Student: The target is the nucleoside diphosphate kinase regulator from Gammaproteobacteria, with the sequence MSIPPHIRMSATDLARIETLLETLTPQQCPGLETLEAELARAEILPLAQMPDNVVRMHSRVRFRLLPGDSEFCLTLVYPHEVQGQQERISILAPVGSALLGLTVGDRIDWPGPGGKPLRVELIDVSHAAL

The starting minibinder is SRLRRLFERLMELMFRDVHMDPMWVAEFQRFFNQLFEGEGPFDREEFLEFLDDLLDYVEEYNGQDEDYLREFREVVEEIRREIQ

Predicted complex (target, then binder):
Amino acid sequence: MSIPPHIRMSATDLARIETLLETLTPQQCPGLETLEAELARAEILPLAQMPDNVVRMHSRVRFRLLPGDSEFCLTLVYPHEVQGQQERISILAPVGSALLGLTVGDRIDWPGPGGKPLRVELIDVSHAAL
Amino acid sequence: SRLRRLFERLMELMFRDVHMDPMWVAEFQRFFNQLFEGEGPFDREEFLEFLDDLLDYVEEYNGQDEDYLREFREVVEEIRREIQ
């Protein structure tokens, strides 16, 4: 059993995510309770104090799967912004919600396809508009 | 080919799903590359098992979207028929 990494979140992102979640029912979003629990435990900071190496909404996130060399570079977005774009991952996708608030170098346990045990490792975060 | 277009359609449906983790897309792309780009041997039974797991995931996360699920199931079934 691993201890979840410390997460940090801007007050701006928290407010917008909470507004989104108010529009959803548990039937519409199976991961809703898990995401709400993560929001409740997050360290909340003013946007100006958010570290550059912490995942925020609209961050471009590079992460990899362990074991192996699978690597992903995706932008964390709200559901309506996905729009079929291959380079975007929704905050409602389980990995998307798990990446939010992580710091570069963090690792999390992950059930891969077919339940294969994996680890997700955060390699890089950038915040330029892309 | 019809099978290639079915694979591409399924990938498009996967990209529309706001709950889709990228690992599922990456694994589906691996099978695509094996079958259509010659990147290693294609294992039919492994792929069919993966499709079952993918469909279970999609049904778990999209249970309220009957139209999406119907279309997703239909494409999966067509792929199953073509692979046989």

Tutor: All structures and outcomes here come from computation, and none from experiment.

Student: What does H19→F do in the binder's loop?

Tutor: The design is predicted to bind more weakly. Phenylalanine keeps histidine's contacts with the target's C29 and L92 and adds Q28. Elsewhere, binder Y57 gains target P113, but binder M23 loses target V95 and W110, which may outweigh the gains. The starting sequence remains the working design.

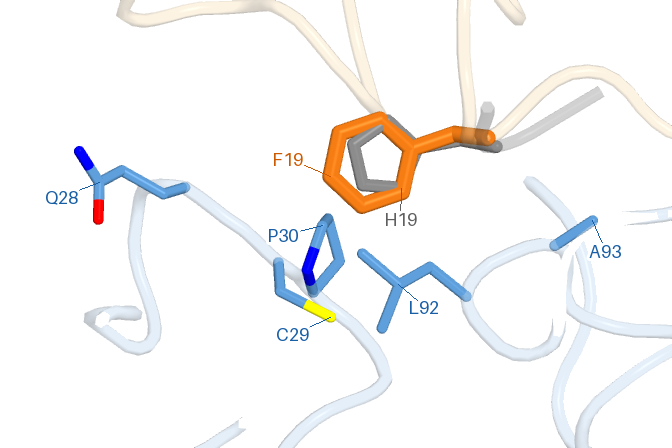
H19→F beside target Q28, C29 and L92, with the old side chain gray, the new one orange and target residues blue. These views use one predicted model apiece and draw its polar contacts as dashes; only those that persist from model to model count as bonds in the text.

Student: And F15→R in the first helix, with V18→P in the loop?

Tutor: Computed binding drops sharply, and no reliable complex emerges. F15 had rested against the target's G84 and Q86, while V18 met target P79 and made backbone hydrogen bonds with S90 and A93. Proline has no backbone NH to donate, a plausible cause, though the two replacements cannot be separated.

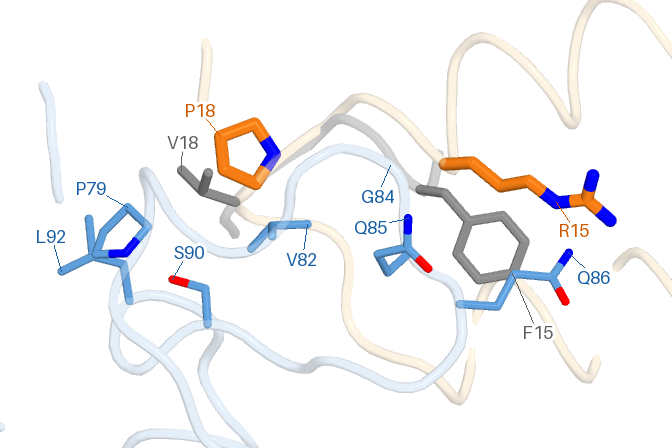
F15→R and V18→P near target P79, G84, Q86 and S90.

Student: What about D21→W, further along the loop?

Tutor: Predicted affinity is far lower, with no dependable placement. Aspartate lies against the target's P94 and V95 and hydrogen-bonds to the V95 backbone. A bulky indole probably cannot reproduce that compact polar fit.

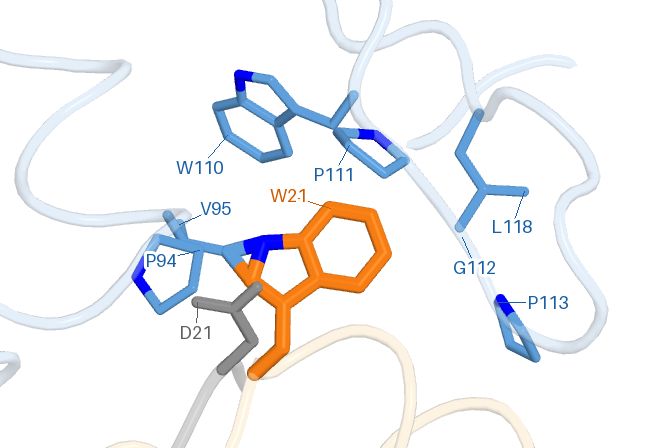
D21→W near target P94, V95 and W110.

Student: How does Y61→T in the third helix fare?

Tutor: The modelled interface deteriorates greatly, leaving the binder's position uncertain. Tyrosine contacts the target's P30 and P94. Aromatic rings sit well against prolines, and threonine is probably too short to span them.

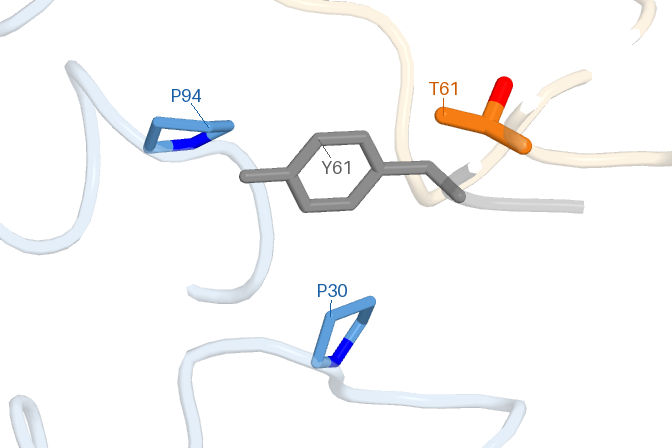
Y61→T with target P30 and P94.

Student: And W24→F in the second helix?

Tutor: It is expected to hurt badly, and no convincing complex forms. Tryptophan leans on the target's P113. The smaller ring may cover it less well, but one contact hardly explains so large a loss.

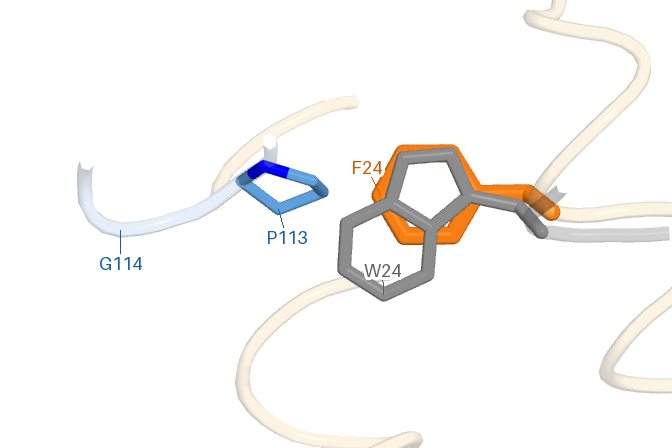
W24→F beside target P113 and G114.

Student: What happens with F15→N plus E60→M in the third helix?

Tutor: Computed binding is about the same. Asparagine still meets the target's G84 and Q86, so a ring seems optional there. Methionine, like glutamate, only grazes target P30, and binder Y57 picks up target P94. Neither replacement is kept.

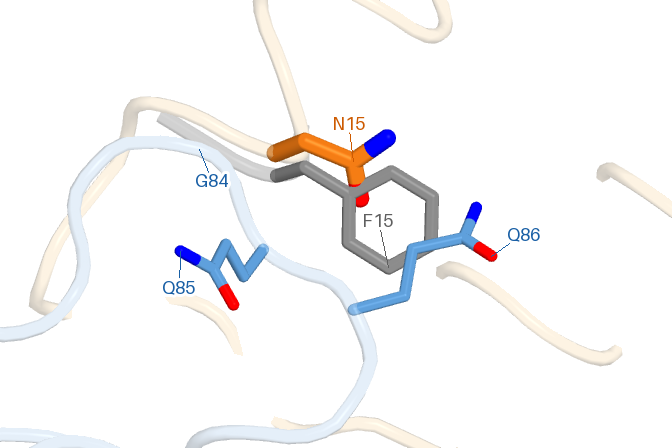
F15→N with target G84, Q85 and Q86.

Student: And E60→R alone?

Tutor: Predicted affinity is essentially unchanged. Both side chains merely brush the target's P30, presumably too lightly for the charge reversal to matter. E60 stays.

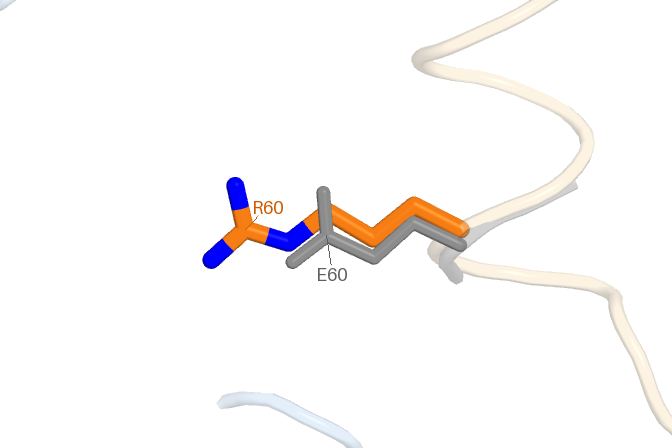
E60→R, with no target residue near enough to be drawn.

Student: What about P22→R and A26→P in the second helix?

Tutor: This design is predicted to bind more weakly, and it docks differently. P22 had nestled among the target's F72, L74, I89 and V95, with A26 also against F72. Arginine finds no lasting contact, and the new proline only skims target K116 and L118. A charge in a hydrophobic patch and a proline within a helix could each be responsible.

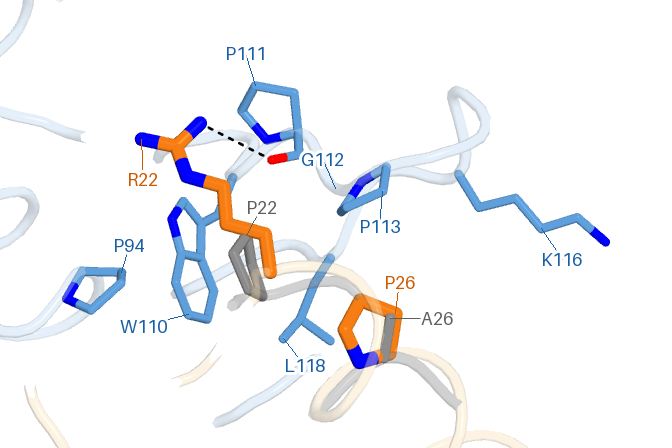
P22→R and A26→P near target P113, K116 and L118, with the old binder overlaid on the new pose.

Student: How about H19→Y with F32→K in the second helix?

Tutor: The modelled interface improves. Tyrosine retains the target's C29 and L92 and adds a hydrogen bond to the Q28 backbone. Position 32 has no persistent target contact either way. The new bond is a plausible reason, although the lysine could act indirectly. Both enter the working design.

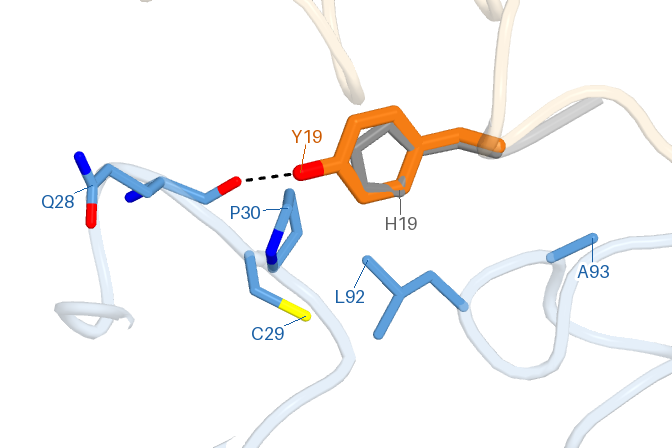
H19→Y beside target Q28, C29 and L92.

Student: What comes of V18→P with Q64→A, in the loop after the third helix?

Tutor: Computed binding falls steeply, and the binder settles differently. Valine's contacts with target P79 and V82 and its backbone bonds to S90 and A93 give way to glancing contacts around L92 and P94. Alanine loses glutamine's contact with target Q28. Proline at 18 is again a suspect, again in company.

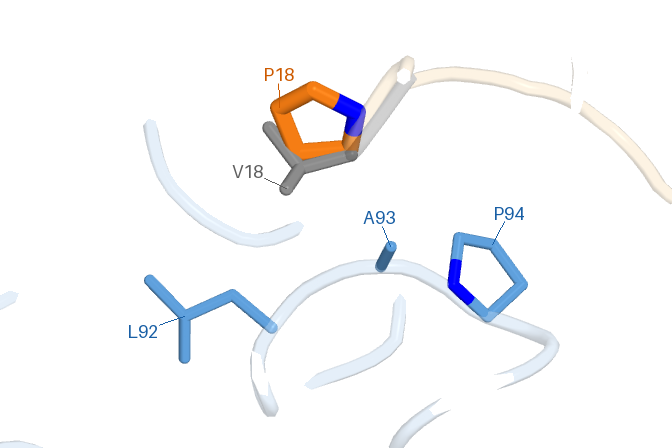
V18→P near target L92, A93 and P94, with the old binder overlaid on the new pose.

Student: And M20→F in the loop, with D53→S in the third helix?

Tutor: Predicted affinity is much lower, with no trustworthy arrangement. M20 had only grazed the target's A93, and D53 its G114, so the contacts don't explain it. The binder's own shape may be disturbed.

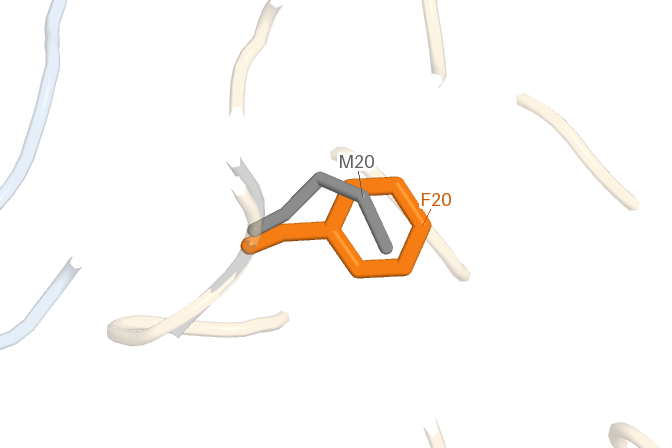
M20→F, with the variant overlaid on the earlier pose and no target residue near enough to be drawn.

Student: What do P22→V and M23→G do in the second helix?

Tutor: They are expected to hurt. Valine keeps target F72 and V95 but trades L74 and I89 for F63 and L65. Glycine gives up methionine's hold on target L65, V95, W110 and P113. Binder Y19 gains target P30, but binder D21 loses its bond to V95 and binder Y61 loses P94, suggesting that the disturbance spreads.

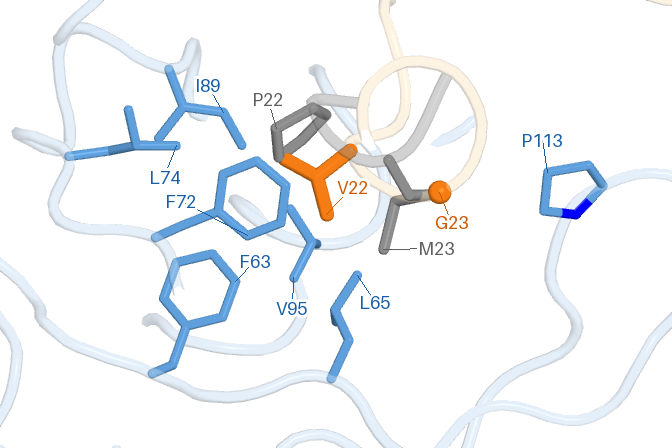
P22→V and M23→G among target F63, L65, F72 and V95.

Student: What about F15→Y?

Tutor: Computed binding goes up, and tyrosine joins the working design. It meets the same target residues, G84 and Q86. Its hydroxyl may suit that polar loop, though no new contact accounts for the gain.

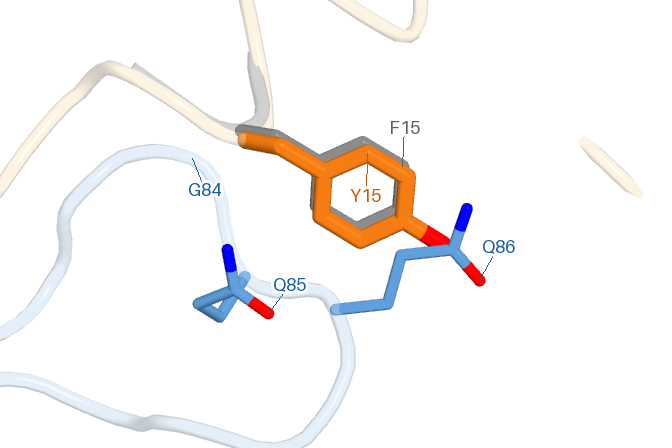
F15→Y with target G84, Q85 and Q86.

Student: And then Y15→R?

Tutor: Predicted affinity holds about level, so tyrosine stays. Arginine also reaches the target's G84 and Q86. That tolerance points toward V18→P as the trouble in the earlier pairing with F15→R.

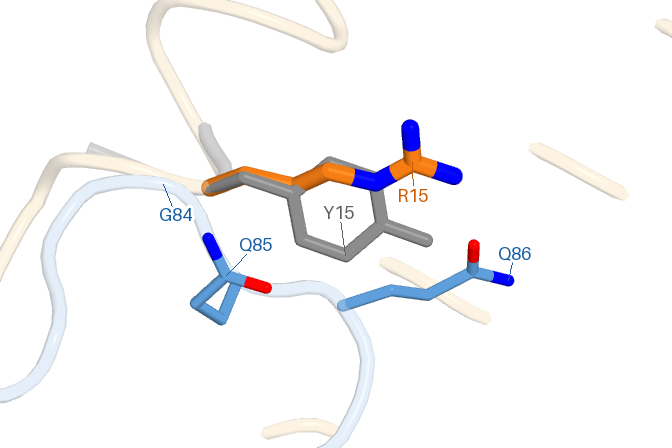
Y15→R with target G84, Q85 and Q86.

Student: How does D53→N fare?

Tutor: The modelled interface is much the same. Either residue just brushes the target's G114, so the charge seems unimportant. D53 is retained.

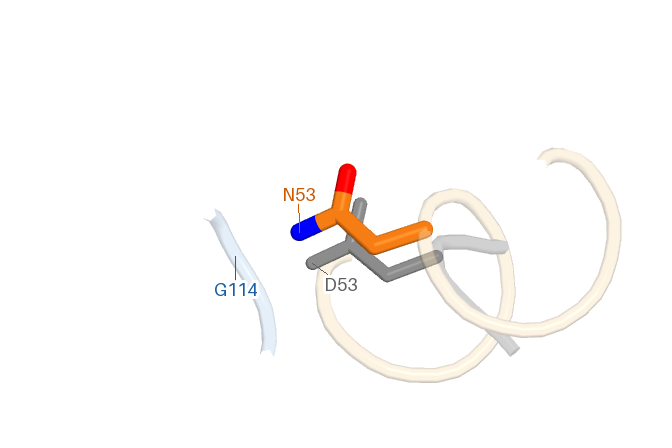
D53→N beside target G114.

Student: What about Y19→F together with M23→Q?

Tutor: The design is predicted to bind far more tightly, and it becomes the working design. Phenylalanine keeps target C29 and L92 but loses the Q28 bond. Glutamine retains only target L65, releasing V95, W110 and P113. Binder P22 gains target F63, and binder Y57 and E60 gain P113, while binder W24 loses P113 and binder V18 loses V82. The interface may be settling into a better fit. Since phenylalanine at 19 was unfavorable on its own earlier, its value may depend on its neighbors, and neither replacement can take sole credit.

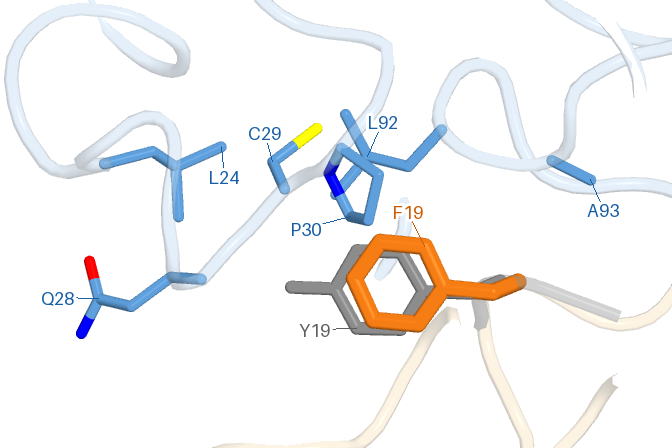
Y19→F beside target Q28, C29 and L92.

Student: And Y15→F with V18→A?

Tutor: Computed binding goes down a long way, and the binder adopts another orientation. Residue 15 leaves target G84 and Q86 for the hydrophobic patch around F63, F72 and V95. Alanine loses valine's contact with target P79 and the bonds to S90 and A93. Earlier designs accommodated F15, so I suspect valine's bulk helps seat the loop, though this pair cannot prove it.

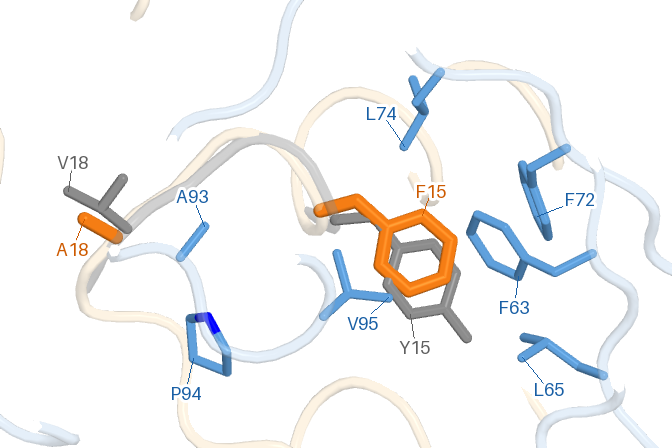
Y15→F and V18→A near target F63, F72, A93 and V95, with the old binder overlaid on the new pose.

Student: What happens with M20→D and E60→F?

Tutor: The modelled interface deteriorates severely, with no credible placement. M20 had lightly touched the target's I89 and A93. E60 now lies against target P113 and hydrogen-bonds to the G114 backbone, which phenylalanine's side chain cannot do. Either replacement could be responsible, and neither is kept.

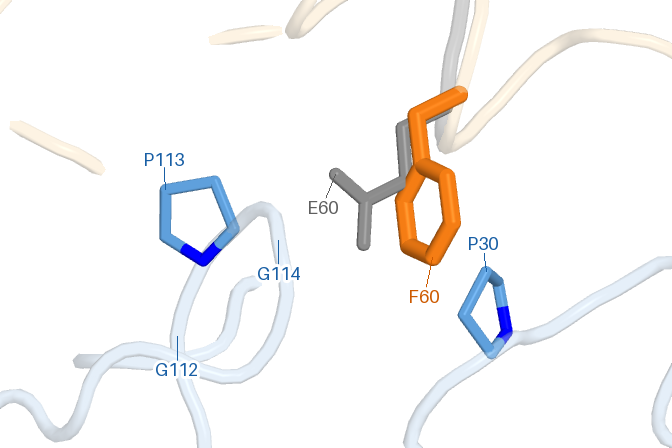
E60→F near target P113 and G114, with the variant overlaid on the earlier pose.

Student: Which design comes out best overall?

Tutor: The one carrying F15→Y, H19→F, M23→Q and F32→K. It has a confidently modelled interface and is predicted to bind far more tightly than the start. Its sequence is SRLRRLFERLMELMYRDVFMDPQWVAEFQRFKNQLFEGEGPFDREEFLEFLDDLLDYVEEYNGQDEDYLREFREVVEEIRREIQ

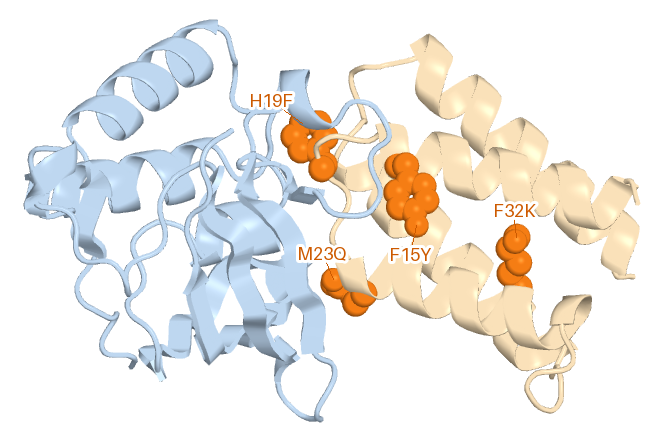
The final complex, with the target pale blue, the binder pale orange and side chains that differ from the start as orange spheres.

Student: So what does this target want from a binder?

Tutor: The predictions favor a loop anchored by backbone hydrogen bonds, with V18 bonding to target S90 and A93 and a compact, polar D21 bonding to target V95. They favor a small nonpolar residue, P22, in the target's patch of F63, F72, L74, I89 and V95, with A26 alongside. Binder F19 against target C29 and L92 does best when paired with Q23 against target L65.

Around the target's prolines they favor aromatic rings, with binder Y61 against P30, P94 and P113 and binder Y57 against P113, plus a polar E60 bonding to target G114. Binder position 15 is tolerant, with tyrosine or arginine preferred beside target G84 and Q86.

They argue against bulk at binder position 21 and smaller side chains at 24 and 61. On the less certain evidence of paired replacements, they also discourage proline or alanine at 18, replacing M20, arginine at 22, glycine at 23 and proline at 26.